Target, a phosphonate transporter from an unclassified Sphingomonas (possibly one domain of it): MSEASFETVAIGDLDGMTADERDALPYGVVGFGADTNVAIYNATEARMSGLDPSTVVGVPFFDAVGQCMNNFMVAQRFEDEAAIDDIIPYVLTLRMRPTKVRLRLLADQEIPYRYILIER

Starting design, a 70-residue minibinder: METREERKRRIAMQQLEAMVRHILEYEEENGESFDDKTKEEFIEIFLEHYLGIIGDEEGLREWLRRRLFR

The predicted pose of the binder on its target:
Amino acid sequence: MSEASFETVAIGDLDGMTADERDALPYGVVGFGADTNVAIYNATEARMSGLDPSTVVGVPFFDAVGQCMNNFMVAQRFEDEAAIDDIIPYVLTLRMRPTKVRLRLLADQEIPYRYILIER
Amino acid sequence: METREERKRRIAMQQLEAMVRHILEYEEENGESFDDKTKEEFIEIFLEHYLGIIGDEEGLREWLRRRLFR
């Protein structure tokens, strides 16, 4: 089970992790429902973003925390595509120092949460 | 009346403008200027994402450069 790397973790394995297991990952993990409300916001992302998970969980992701991803490249793809597994270069902006990252976009029809993984 | 493709292109341009604006606002608010290499990297990422929708590679690249290297 060393398949938890950014490039290779399966969405089903990620979804099945405990909060402690996701918190141990070296990359950010955001999980959100079809309504875009955040359900999962791991410790790595909280530390890197400077946001407390308690202020993020339950909030519509693309309206606030992830507003810089509310576009055709990220938010719209989750609306248009039932299944996604794609790594894209990205510039995180809005309220933080503009930073090049890699995003991994994950969705599967059989899994209720969608995921954005953030590797800085 | 605007076609579907024209609307998508217009909205894509608005999205790109907003991302560029946030970079410029960060620089102004923090007294920081990204070095030329970093600005070029931002441009290449933006083109990778938006060129297929907006089109006009030469024009779009020049627009990005004028804003980020001002």

The target's site has two main stretches: a loop carrying Asn71, Phe72 and Met73, and a strand (Ile88 to Val91) leading through a loop with Arg97 and Pro98 to Lys100. The binder meets them with two helices and their connecting loop. All structures and binding effects here are computed, not measured. Each trial mutates the best design so far, the parent sequence.

## Trial 1: Ile11Met and Ile45Val

With Ile11Met and Ile45Val, predicted affinity falls. Met11 still meets the target's Phe72, and Val45 keeps isoleucine's partners, Pro89, Tyr90, Val91 and Lys100. However, binder Glu41 loses its salt bridge to that lysine. The shorter valine may fit less snugly, though either mutation could be responsible.

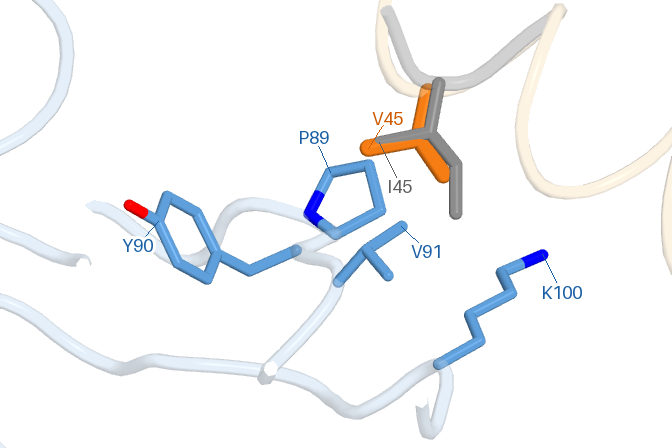
Ile45Val beside target Pro89, Tyr90, Val91 and Lys100, with the old side chain gray, the new one orange and target residues blue. Throughout, dashed lines are the polar contacts of just the one model drawn; the text goes by what most predictions agree on, which may be fewer bonds.

## Trial 2: Ile23Val and Ile53Lys

The Ile23Val/Ile53Lys variant is predicted to bind far more weakly than the parent sequence. Val23 in helix 1 still touches target Pro98, and Lys53 in helix 2 still touches target Phe72, although binder Lys8 leaves that ring. Trimming one hydrophobic contact and putting a charge into another could both hurt.

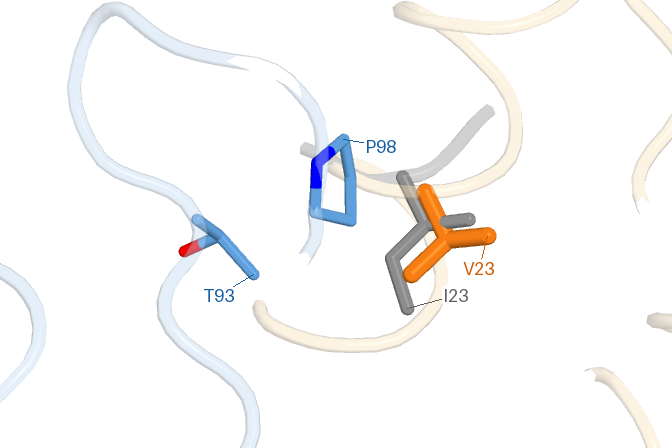
Ile23Val with target Thr93 and Pro98.

## Trial 3: Ala12Val and Glu32Asn

Against the target, Ala12Val with Glu32Asn performs much worse in the prediction. In the binder's loop, neutral Asn32 cannot replace glutamate's salt bridge to target Arg97. Val12 stays against target Phe72, but binder Gln15 and Ile53 lose hold of that residue, perhaps because the branched valine crowds them.

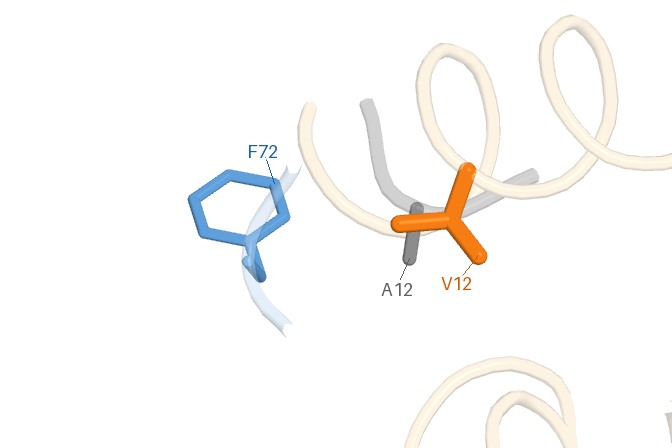
Ala12Val with target Phe72.

## Trial 4: Lys8Gly and Glu32Val

For predicted binding, Lys8Gly plus Glu32Val is strongly detrimental. No reliable bound arrangement emerges, so the new contacts are unknown. Chemically, glycine removes a side chain that lay against target Phe72 and may loosen helix 1, while valine has no charge to offer target Arg97.

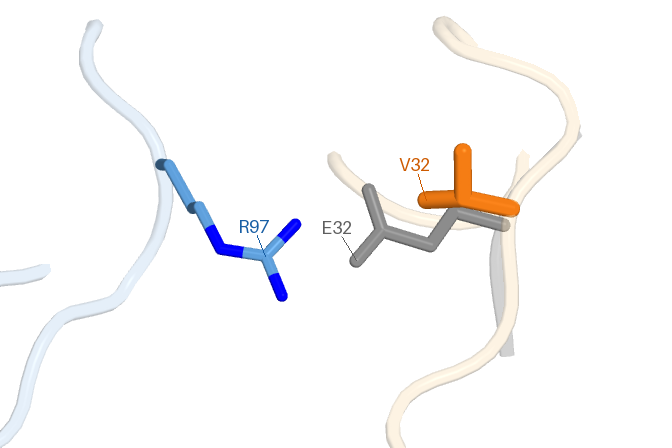
Glu32Val with target Arg97.

## Trial 5: Phe42Ile

With Phe42Ile, affinity will probably drop sharply. From helix 2, phenylalanine spans the target's Val91, Pro98 and Lys100, whereas isoleucine reaches only Val91. Hydrophobicity alone seems insufficient without the ring's reach.

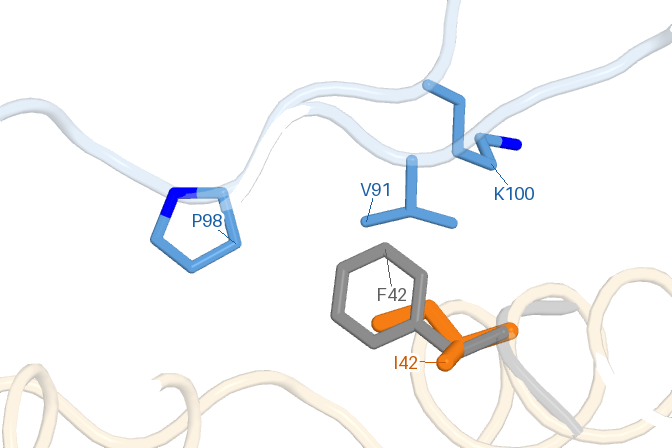
Phe42Ile with target Val91, Pro98 and Lys100.

## Trial 6: Tyr26Glu and Glu41Leu

Compared with the parent sequence, Tyr26Glu/Glu41Leu is expected to bind much more weakly. Tyr26 lay against target Arg97 and Pro98; Glu26 instead hydrogen-bonds to Thr93 and touches Met96. Leu41 trades the salt bridge with target Lys100 for contact with Val91. The binder shifts, pulling its Lys8, Ile11 and Ala12 off target Phe72, and the new contacts apparently cannot compensate.

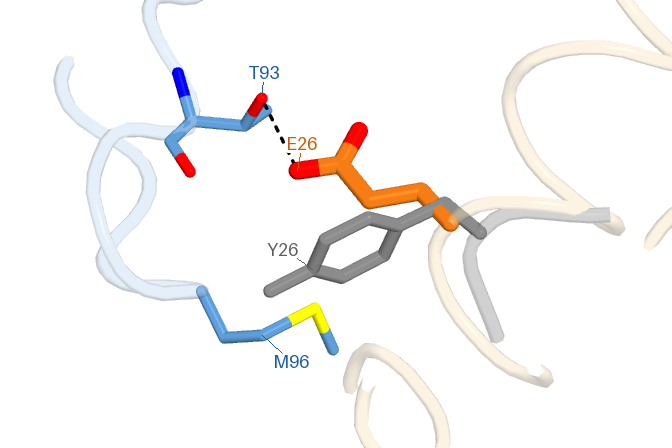
Tyr26Glu with target Thr93 and Met96, the old binder overlaid on the new pose.

## Trial 7: Glu48Ser and His49Trp

The Glu48Ser/His49Trp variant performs far worse than the parent sequence in the model. Ser48 only grazes target Pro89, which glutamate covered. Trp49 keeps histidine's hydrogen bond to the Pro89 backbone and its contact with Met73, but leans on Tyr90 instead of Ile88 and Pro89. Serine may be too short, tryptophan too bulky, or both.

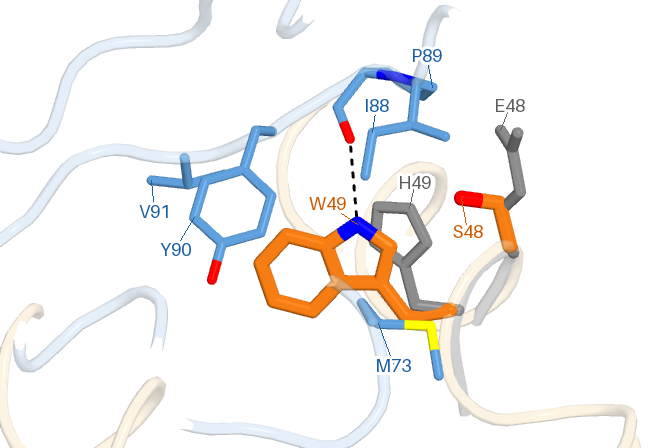
His49Trp and Glu48Ser with target Met73 and Ile88 through Val91.

## Trial 8: Tyr50Trp

For binding to the target, Tyr50Trp is predicted to be beneficial. Tyrosine in helix 2 touched only target Met73; tryptophan also reaches Asn71, and binder Met19 gains contact with target Cys68. The larger ring probably covers this loop more fully. This variant becomes the parent sequence.

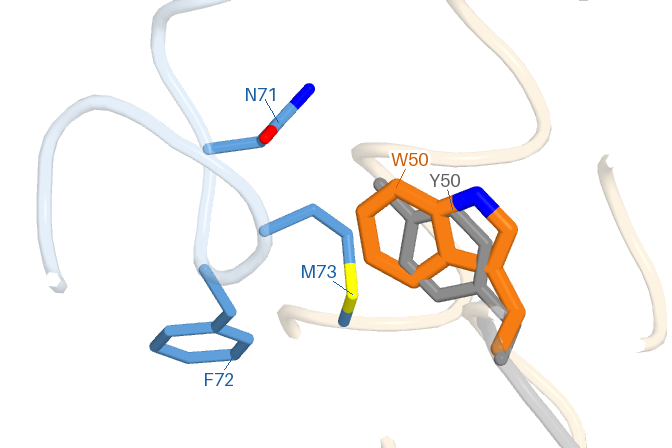
Tyr50Trp with target Asn71, Phe72 and Met73.

## Trial 9: Ile23Ala and Phe42Met

With Ile23Ala and Phe42Met, expected affinity decreases greatly. Both original side chains pressed against target Pro98. Ala23 hardly reaches it, and Met42 retains only Val91. Binder Thr38 now meets the proline and Asp35 pairs with target Arg97, but these seem poor replacements for two large hydrophobic groups.

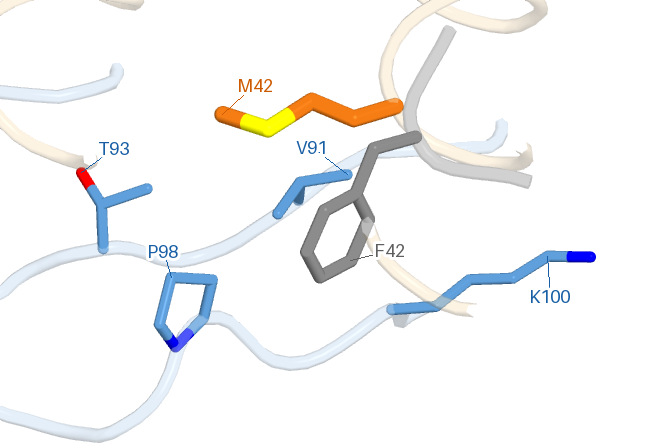
Phe42Met with target Val91, Thr93, Pro98 and Lys100.

## Trial 10: Trp50Lys

Trp50Lys is predicted to bind much less tightly than the parent sequence. Lysine keeps target Met73 but loses Asn71, while binder Ala12 and Gln15 come away from target Phe72, with Gln15 finding other hydrogen bonds. Tyrosine also touched only Met73, so the broad, uncharged ring itself probably matters.

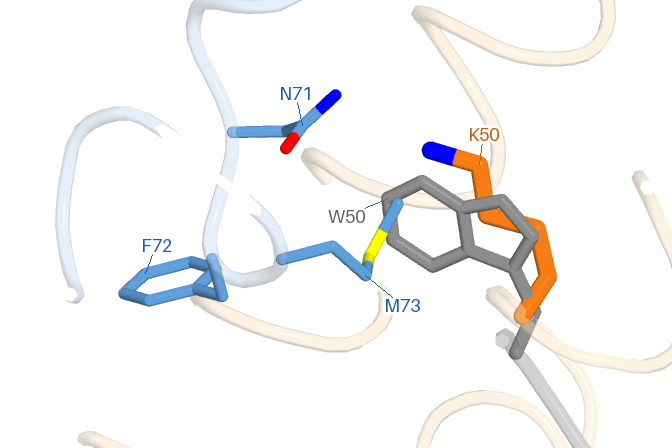
Trp50Lys with target Asn71, Phe72 and Met73.

## Trial 11: Tyr26Ile

In the prediction, Tyr26Ile performs far worse against the target. Tyrosine in helix 1 lies along the target's Met96, Arg97 and Pro98; with isoleucine, the binder cannot be placed with any certainty. Taken with the glutamate variant, this suggests the loop favors a long, flat aromatic side chain.

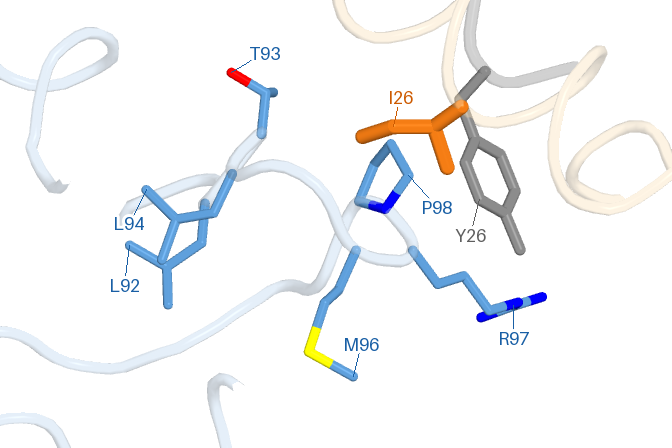
Tyr26Ile overlaid on the earlier design's pose, with target Leu92 to Leu94 and Met96 to Pro98.

## Trial 12: Glu48Asn and Ile53Glu

Together, Glu48Asn and Ile53Glu are highly detrimental to computed binding. Asn48 has no lasting contact with the target, giving up Pro89, and Glu53 merely brushes Phe72. Both charged replacements for Ile53 appear in much weaker designs, which fits a hydrophobic preference, though neither is tested alone.

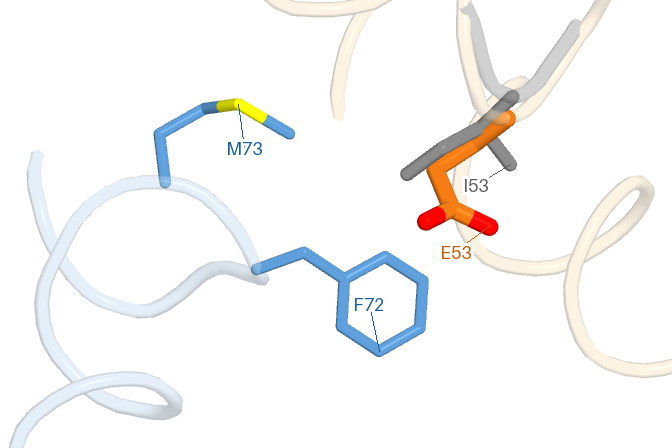
Ile53Glu with target Phe72 and Met73.

## Trial 13: Thr38Glu

With Thr38Glu, affinity will probably stay about the same. Threonine in helix 2 had no consistent target contact, and glutamate forms a salt bridge with target Arg97. That may add little because exposed charges are already well solvated and binder Glu32 is available to the same arginine. The mutation is not kept.

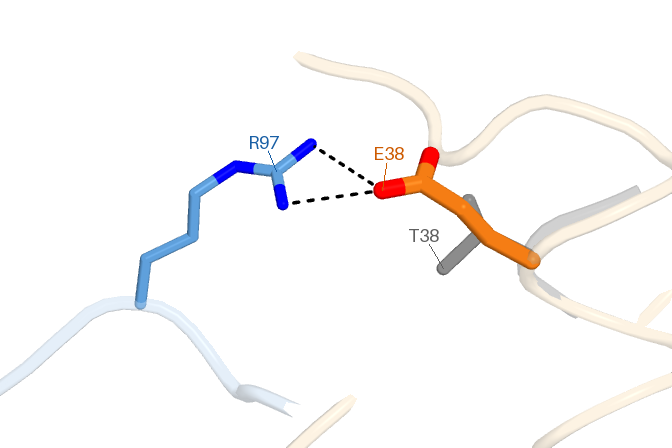
Thr38Glu with target Arg97.

## Trial 14: Glu48Lys and His49Asn

The Glu48Lys/His49Asn variant is predicted to bind more tightly than the parent sequence. Lys48 rests against target Pro89 as glutamate did, so length may matter more for that contact than charge. Asn49 keeps target Met73 and the hydrogen bond to Pro89's backbone but drops Ile88, and binder Met19 leaves target Cys68. The contacts don't explain the gain, and neither mutation can be credited separately. Both join Trp50 in the parent sequence.

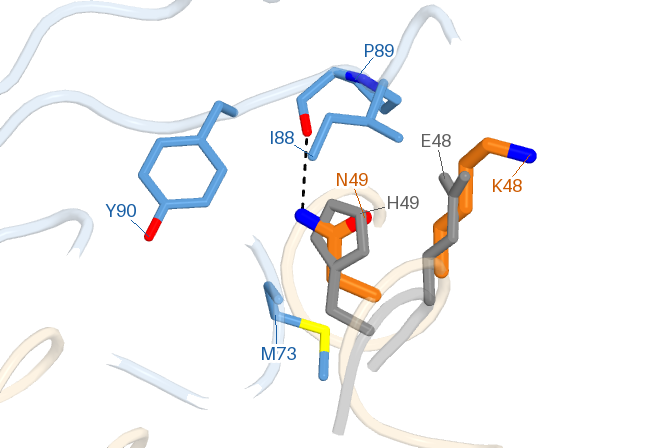
His49Asn and Glu48Lys with target Met73, Ile88, Pro89 and Tyr90.

## Trial 15: Lys8Leu and Phe42Leu

The Lys8Leu/Phe42Leu variant is expected to perform worse than the parent sequence. Leu8 preserves the contact with target Phe72. Leu42, like isoleucine and methionine before it, holds target Val91 but misses Pro98, making it the likelier cause.

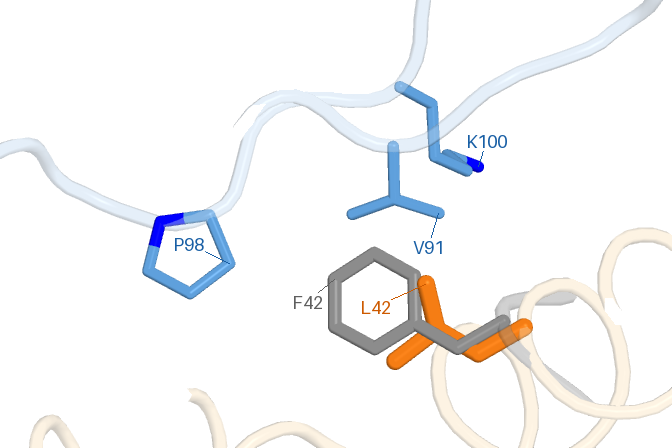
Phe42Leu with target Val91, Pro98 and Lys100.

## Trial 16: Ile45Asn

For modelled binding, Ile45Asn is severely detrimental. Isoleucine sat over the target's Pro89, Tyr90, Val91 and Lys100, while asparagine lies by Met73 and Ile88. The binder repositions, separating its Ile11, Ile23 and Tyr26 from target Phe72, Pro98 and Arg97, respectively. A polar amide probably cannot anchor helix 2 on this largely nonpolar strand.

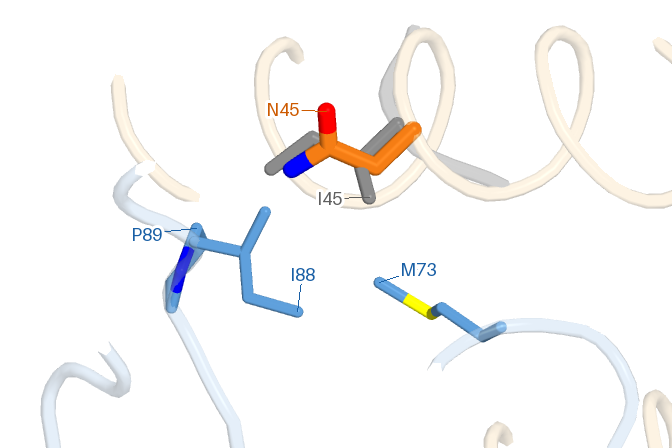
Ile45Asn with target Met73, Ile88 and Pro89, the old binder overlaid on the new pose.

## The resulting design

The best design comes from trial 14 and carries Glu48Lys, His49Asn and Tyr50Trp. It is predicted to bind better than the starting design, with a confidently modelled interface.

Final sequence: METREERKRRIAMQQLEAMVRHILEYEEENGESFDDKTKEEFIEIFLKNWLGIIGDEEGLREWLRRRLFR

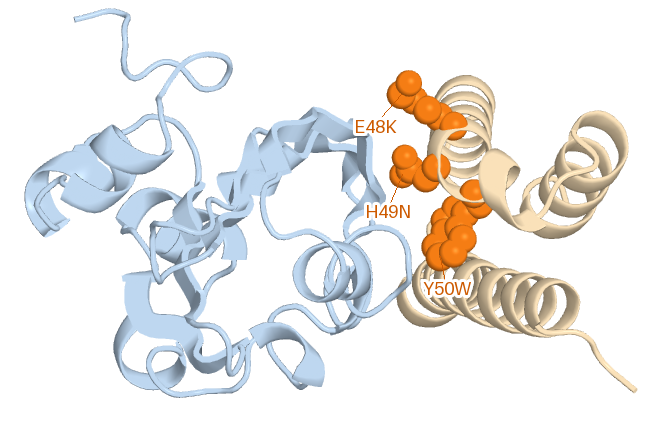
The whole final complex, with the target pale blue, the binder pale orange and side chains that differ from the start as orange spheres.

The predictions favor three aromatic binder residues: Tyr26 along the target's Met96 to Pro98, Phe42 across Val91 and Pro98, and Trp50 against Asn71 to Met73. They also favor hydrophobic Ile45 over the target's strand. Each of these four positions loses predicted affinity through a single mutation.

Evidence from paired mutations is less certain. It supports keeping binder Ile23 against target Pro98, and Ala12 and Ile53 against target Phe72. Binder Glu32 and Glu41 supply salt bridges to target Arg97 and Lys100. At target Pro89, the favored pair is a long side chain at binder position 48 and a compact hydrogen-bond donor at 49.

On these predictions, avoid replacing the rings with aliphatic or charged side chains, making position 45 polar, or charging position 53, and expect little from an extra salt bridge to target Arg97.